Side-chain changes in a minibinder against a WbqC-like protein

The site considered on this WbqC-like protein from Bacteroidota poses a problem of mixed chemistry. Its loops and helices present aromatic rings, methionines and prolines alongside charged groups, so a binder must cover nonpolar surface while leaving polar atoms with either water or a partner. The starting design is a helical minibinder of 63 residues.

Target sequence: MSAVCLSTAYLAPVSYYCKLYAFDTIQLEACENYQKQTYRNRCRIATANGIQELTVPVEKSPTPKILTRDIRISDHGNWRHLHWNAFVSAYNMSPFFEYYADDFAPFYEKKYTFLIDYNEALQHLICNLIDLRPQIIRTETYEANLPNDFRNVFHPRHPHDDPSFHPQSYYQVFREKYGFLPDLSIVDLLFNMGPEALPVLSDSCRQTDNADRPLSPQKQAASR

Starting binder sequence: ETKLERMLKGFREMVLFLLESAIEKYSKDGSKKKELEEAKRGYEEVKKMSDEEAYIFYFKHMR

Computed backbone of the complex, before any changes:
């Protein structure tokens, strides 16, 4: 049995989901101080105009430091409609967006109070749709030092330091225009590849993995 | 075009991509000549298929 520690993430990148594939237990970090300008409240998708970053606005903190579990989603602006319209525009011609649209639409119609709850609910949906079954447990205290600590590895603005991640190319709607764009939001993989998303995750983290590492039931199903 | 028709077109493009990727992969491995020929044959067959037929082909032969 293996465990990894991950931050909360809004529609996390493929590399993050490779950890959800590779580890049996996910320690979801709820007690760290919230960090701005990270995947905690933003994702990256491919559009006709290039890569677009979509941001879930959060309320300003009354204190300089606030725990991630206490971050509230802002209801200012029209961000739910803007995100939904961005998905429709970017992925309407993808093989599977129309198939999954009804599963995602309620997340852009209903209000969630806390960012971590919203992110986890979307993560649960996506894991179900790609046939992943990680055991997810929120932390109850902050620990500075943990084994398999990936809380700060995945960042939208710079390359991550994860030697086990080797992105496998997959079909993308705009591939003729951009070539393959690696490590976008998991929804880019899901809307383009549907049932092939799980094999892509498996292949993206297997090329450098230690052969002695035990396979989870999820990894055994994917390799079939 | 209906929503279903658009989805099936996209699905066919994904299937062709998978076959193109298989051809490239197997062409680099001399021990995979049978797999290479099967992928090439599948690619040519899917190119001629309707969108609905490509969908069925995927679930019958590629899953």
């Amino acid at each position: 049995m293996s465990a990894v520690c991950l931050s909360t993430a809004y529609l996390a990148p493929v590399s993050y989901y490779c950890k959800l594939y590779a580890f049996d237990t996910i320690q979801l970090e709820a007690c760290e101080n919230y960090q701005k300008q990270t995947y905690r409240n933003r994702c990256r998708i491919a559009t006709a105009n290039g890569i677009q970053e979509l941001t879930v606005p959060v309320e300003k903190s009354p204190t300089p430091k606030i725990l991630t579990r206490d971050i509230r989603i802002s209801d200012h602006g029209n961000w739910r409609h803007l995100h939904w319209n961005a998905f429709v525009s970017a992925y309407n011609m993808s093989p599977f967006f129309e198939y999954y649209a009804d599963d995602f639409a309620p997340f852009y119609e209903k209000k969630y109070t806390f960012l971590i709850d919203y992110n986890e609910a979307l993560q649960h949906l996506i894991c179900n749709l790609i046939d992943l079954r990680p055991q997810i447990i929120r932390t109850e205290t902050y620990e500075a030092n943990l084994p398999n600590d990936f809380r700060n590895v995945f960042h939208p603005r710079h390359p991550h330091d994860d030697p086990s991640f080797h992105p496998q190319s997959y079909y993308q709607v705009f591939r003729e225009k951009y070539g393959f764009l690696p490590d976008l939001s998991i929804v880019d993989l899901l809307f383009n590849m549907g049932p092939e998303a799980l094999p892509v995750l498996s292949d993206s983290c297997r090329q450098t993995d230690n052969a002695d590492r035990p396979l989870s039931p999820q990894k055994q199903a994917a390799s079939r | 075009e209906t929503k279903l028709e658009r989805m099936l077109k996209g699905f066919r493009e994904m299937v062709l991509f998978l076959l193109e990727s298989a051809i490239e992969k197997y062409s680099k491995d001399g021990s995979k000549k049978k797999e290479l020929e099967e992928a090439k044959r599948g690619y040519e067959e899917v190119k001629k298929m309707s969108d609905e037929e490509a969908y069925i082909f995927y679930f019958k032969h590629m899953r």

All structures and effects on binding are computed estimates, presumably reasonable but never measured. Each design is compared with its parent, the best design so far, and mutations are carried forward only where stated. Residues numbered up to 63 belong to the binder, and all higher numbers refer to the target.

Relative to the starting design, L18V in helix 1 leaves the predicted association with the target about the same. Leucine only grazes target M193 and E196, and the shorter valine does likewise, which suggests that there is little contact to lose here. L18 is retained.

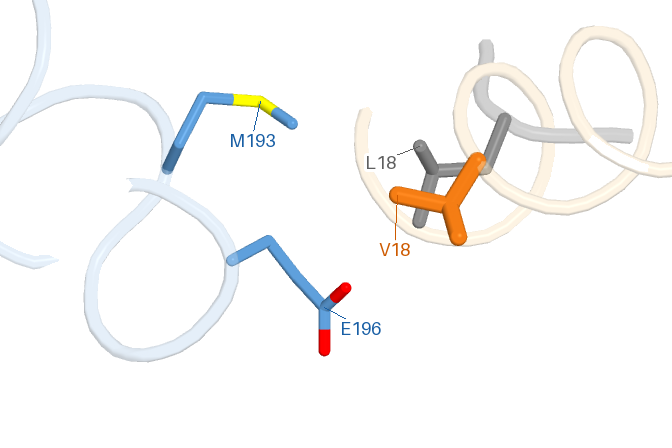
L18V beside target M193 and E196, with the old side chain in gray, the new one in orange and target residues in blue. Only one of the repeated predictions is pictured each time, with dashes for its possible hydrogen bonds; the text goes by what most predictions agree on, which may be fewer bonds.

Modeled at the same position, L18Y appears to impair binding severely. The model cannot place this binder on the target with confidence, so there are no new contacts to interpret. A position that accepts leucine or valine may lack room for a rigid aromatic ring.

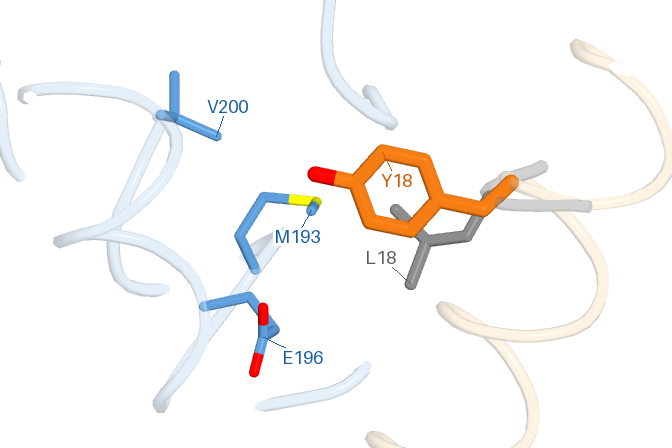
L18Y with target M193, E196 and V200.

Next to the parent, the M7Y variant is predicted to bind worse. Both side chains lie against target Y99 from helix 1, but the binder shifts when it carries tyrosine. Flexible methionine may adapt to this surface in a way that the ring cannot.

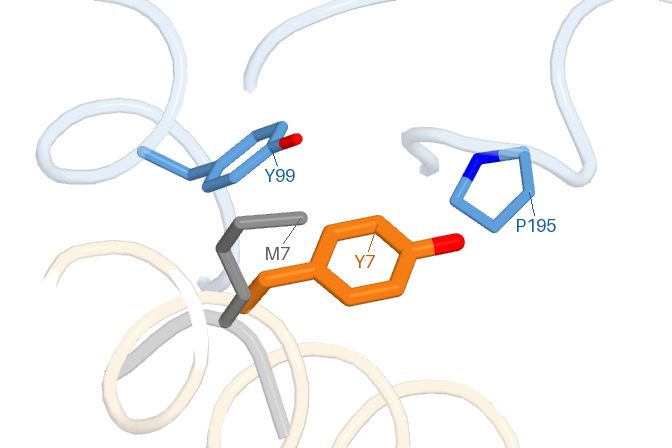
M7Y with target Y99 and P195, the old binder superimposed on the new pose.

Together, R6L in helix 1 and Y55K in helix 3 strengthen the predicted association. Leucine keeps the arginine's contact with target M93 while giving up its salt bridge to E98. At position 55, where tyrosine has no consistent partner, lysine forms a hydrogen bond to target Y99. Elsewhere, M14 loses contact with target M193. A nonpolar neighbor for M93 and the added hydrogen bond are both plausible benefits, but their effects cannot be separated. This design becomes the parent.

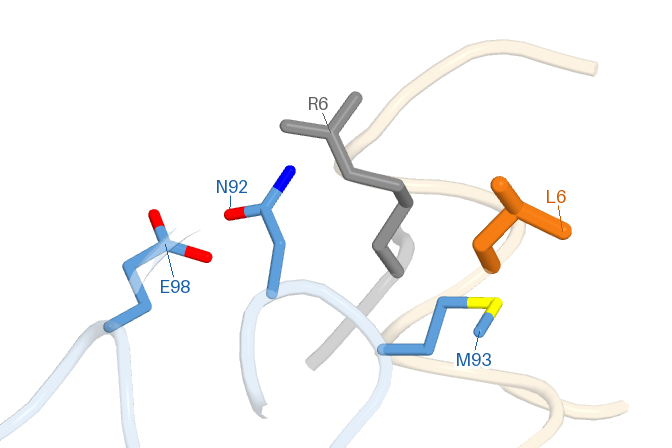
R6L with target N92, M93 and E98.

The M7I mutation appears to impair binding in the model. In the current parent, M7 rests against target P95, whereas isoleucine makes no lasting contact. The binder moves, bringing K3 and L4 onto target Y99 and pairing K3 with D103, while L6 leaves M93 and F11 leaves P95. Taken with the tyrosine result, this suggests that position 7 needs the unbranched reach of methionine as well as its hydrophobicity.

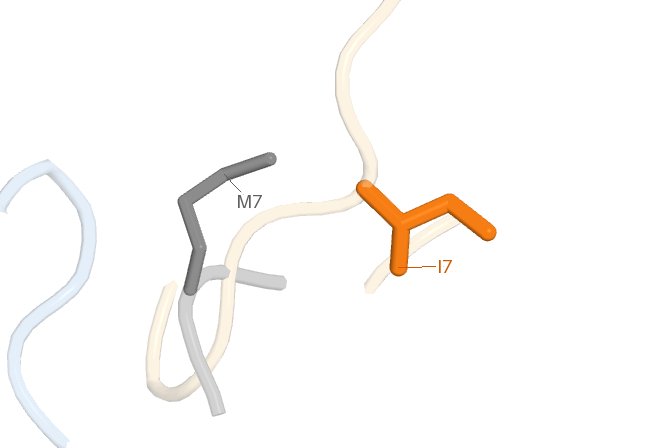
M7I with the old binder superimposed on the new pose and no target residue close enough to draw.

The variant combining K3R, L6K and G42I is expected to bind worse than the parent. Position 3 leaves target N92 for Y99 and a salt bridge with D103. Position 6 leaves M93 for a hydrogen bond to the E98 backbone and a salt bridge with D102, while I42 in helix 2 just reaches target L215. The binder is displaced, and both M7 and F11 lose P95. Salt bridges compete with water and may be poor compensation for that packing, although no single mutation can be blamed.

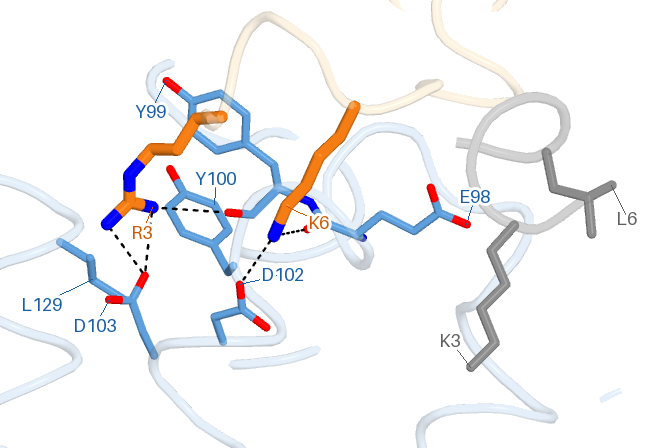
K3R and L6K near target E98, Y99, D102 and D103, the old binder superimposed on the new pose.

Relative to the parent, G10A with E13R weakens the computed association. In helix 1, glycine sits at the edge of contact with target M93, P95 and Y171, whereas alanine presses against S94 and P95. Arginine keeps the glutamate's contact with Y171 but reverses its charge. The contacts do not explain the decline, which could come from either mutation.

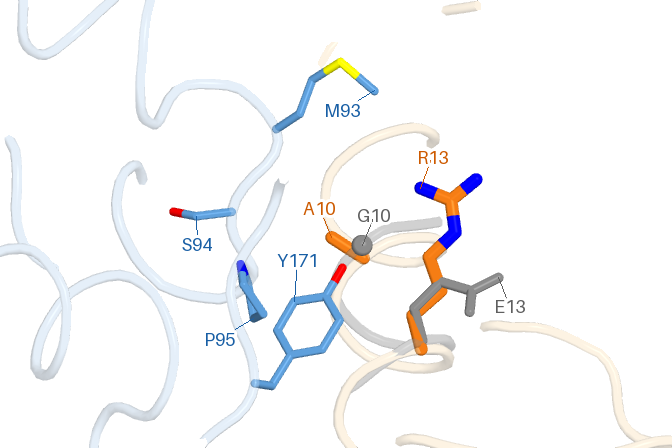
G10A and E13R with target M93, S94, P95 and Y171.

When G10W is modeled, binding appears greatly impaired. The light contacts of glycine with target M93, P95 and Y171 give way to a complex with no reliable arrangement. Glycine presumably lets helix 1 approach these loops too closely for an indole ring to fit between them.

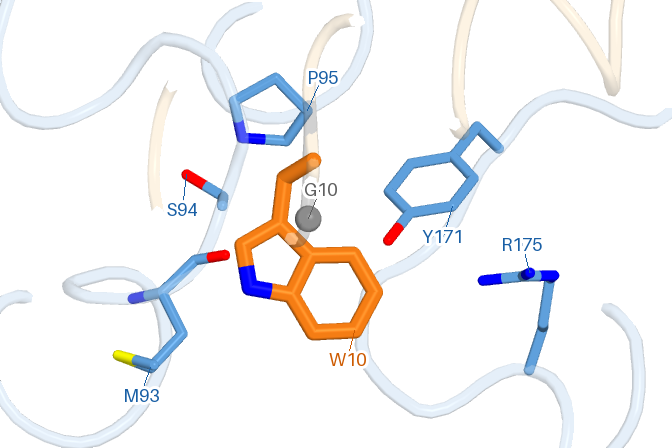
G10W with target M93, S94, P95, Y171 and R175.

The variant carrying F11K, E13Q and K55V is predicted to bind worse than the parent. K11 still lies against target P95 and F96, and Q13 against Y171, but valine cannot maintain the hydrogen bond from position 55 to Y99. M7 and M14 lose P95 and Y58 no longer rests on E196, although M14 gains M193 and E20 pairs with R175. Placing a charge against nonpolar rings and removing a hydrogen bond are both likely costs.

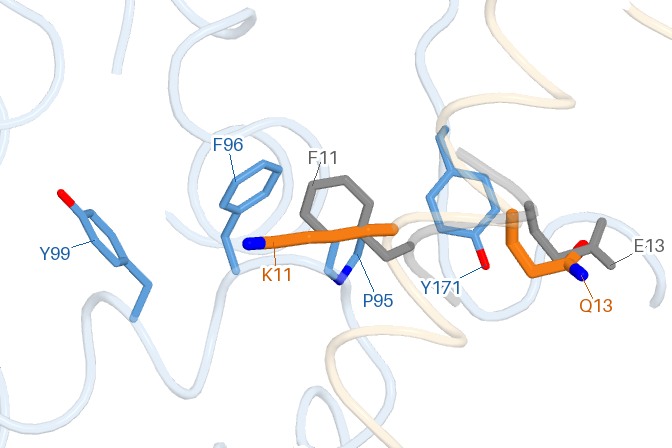
F11K and E13Q with target P95, F96, Y99 and Y171.

Combining K3N with Y58L weakens the modeled association. Position 3 exchanges its contact with target N92 for a marginal one with E98. In helix 3, Y58 both lies against target E196 and hydrogen bonds to it, and leucine does neither. M62 now meets E196, while M7 loses P95. The missing tyrosine hydroxyl is a plausible cause, though K3N may contribute.

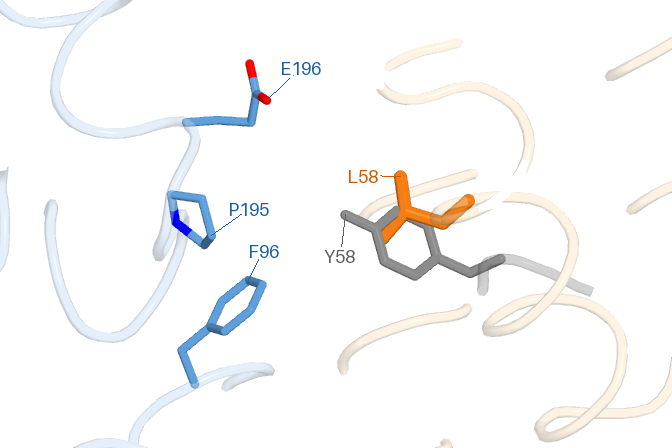
Y58L with target F96, P195 and E196.

In the model, F17I in helix 1 appears to enhance binding. Phenylalanine touches target Y170, Y171 and R175, and isoleucine keeps only Y171. Along the same helix, however, M7 gains target M93, and both M14 and L18 settle against M193. The smaller side chain may allow the helix as a whole to seat better in this parent. F17I is carried forward.

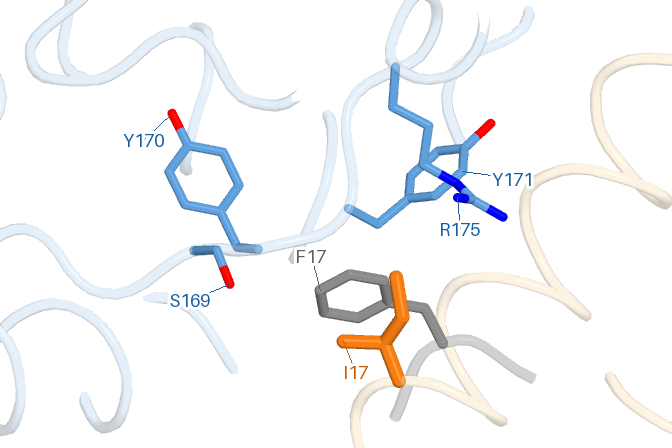
F17I with target S169, Y170, Y171 and R175.

Next to this parent, the variant with G10S, I17F and D51G is predicted to bind better. Where glycine only skims target P95 and Y171, serine fits against both and hydrogen bonds to the M93 backbone. The restored F17 extends from Y171 to S169 and Y170, and E13 gains a hydrogen bond to Y171, while K55 loses a salt bridge to E98. Position 51 in helix 3 has no consistent target contact in either form. Serine offers an attractive explanation, since its small hydroxyl can satisfy a backbone group in a narrow space, but its contribution is not isolated. This design becomes the parent.

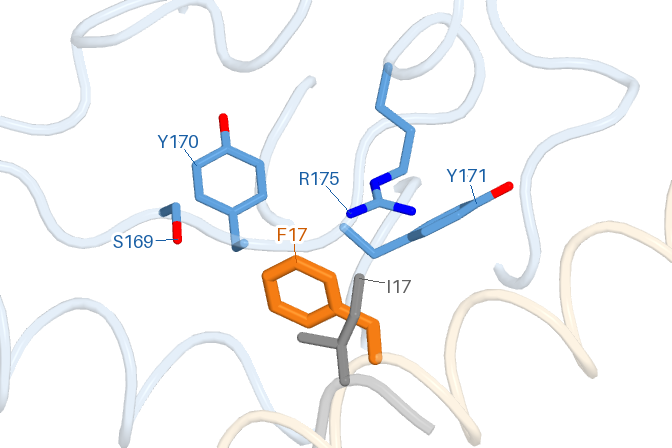
I17F with target S169, Y170, Y171 and R175.

Relative to the parent, Y58E greatly weakens the predicted association. Both the hydrogen bond and the ring contact with target E196 disappear, and the binder changes position. Glutamate probably also repels E196. Because this mutation is made alone, it supports a role for Y58 more directly than the leucine variant does.

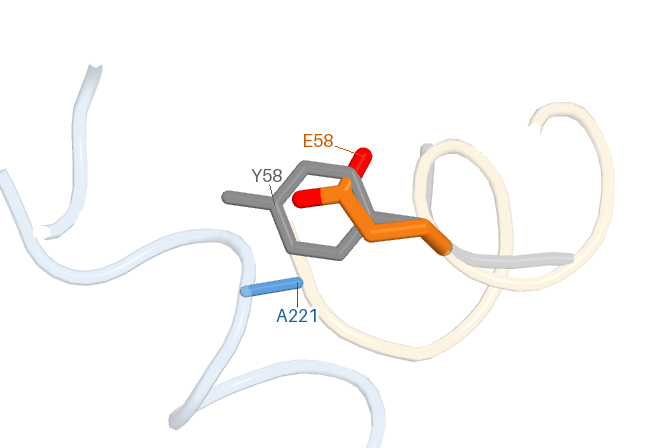
Y58E with target A221, the old binder superimposed on the new pose.

Modeled together, S10F and F17M appear to impair binding severely. F10 contacts target M93, Y171 and V173, but lacks the serine's backbone hydrogen bond and its contact with P95. M17 keeps the phenylalanine's partners, S169, Y170 and Y171, and K55 regains its salt bridge to E98. Bulk at position 10 is the likelier cause, in keeping with the tryptophan result, although an effect of M17 cannot be excluded.

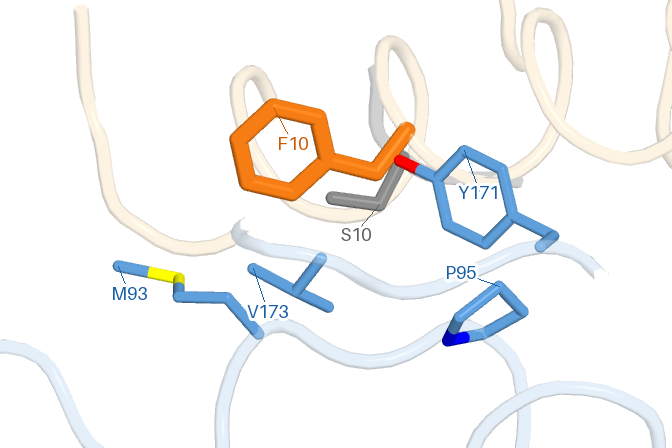
S10F with target M93, P95, Y171 and V173.

The variant with F11W, E13S and K55F is expected to bind far worse than the parent. Tryptophan keeps target P95 and F96 and adds a hydrogen bond to the P95 backbone. S13 still touches Y171 and removes a negative charge near E176, but the hydrogen bonds from position 13 to Y171 and from position 55 to Y99 are both lost. As the binder shifts, M7 leaves M93 and P95, and S10 trades Y171 for S94. The larger ring may displace helix 1, or the lost hydrogen bonds may have helped to hold the binder in place.

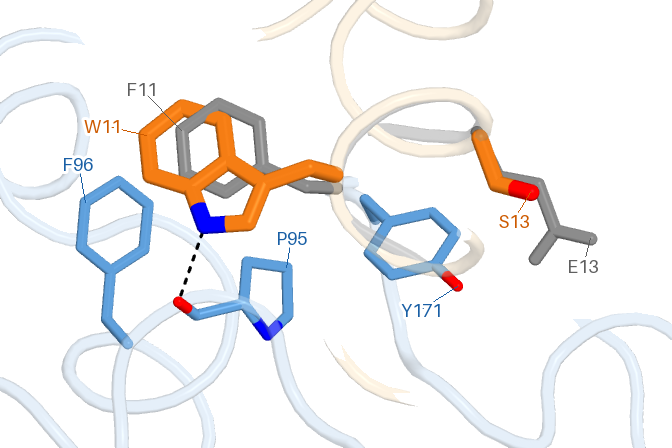
F11W and E13S with target P95, F96 and Y171.

The best design overall carries R6L, G10S, D51G and Y55K, with position 17 returned to phenylalanine. It is predicted to bind far better than the starting design, and its interface is modeled with confidence.

Final binder sequence: ETKLELMLKSFREMVLFLLESAIEKYSKDGSKKKELEEAKRGYEEVKKMSGEEAKIFYFKHMR

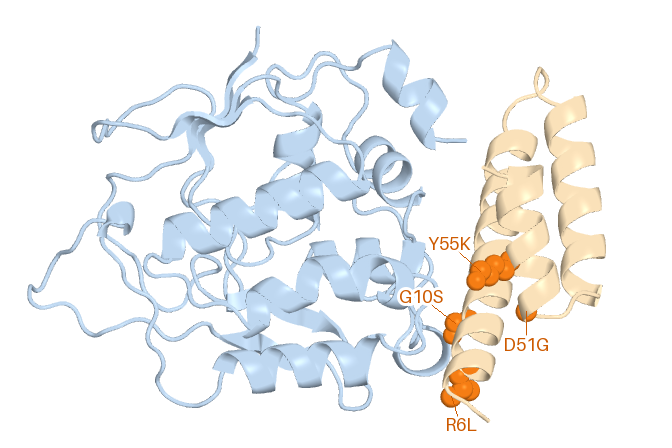
The final complex, with the target in pale blue, the binder in pale orange and side chains that differ from the start as orange spheres.

The predictions favor a largely nonpolar face on helix 1, laid across target M93, P95, F96 and Y171. L6 covers M93, flexible M7 spans M93 and P95, and F11 and M14 cover P95 and F96. Position 10 calls for a small side chain, and the best design has a serine bonded to the M93 backbone. Target Y171 receives a hydrogen bond from E13 and nonpolar contact from position 17, where phenylalanine and isoleucine each appear in improved designs. Leucine or valine suits position 18, beside M193. From helix 3, the favored side chains are hydrogen bond donors, lysine at 55 for target Y99 and tyrosine at 58 for E196.

The predictions disfavor aromatic bulk at positions 10 and 18, tyrosine or isoleucine at 7, and negative charge at 58. Less certainly, because the evidence comes from combined mutations, they also disfavor replacing F11, E13 or K55, and gaining salt bridges at the cost of packing around target P95.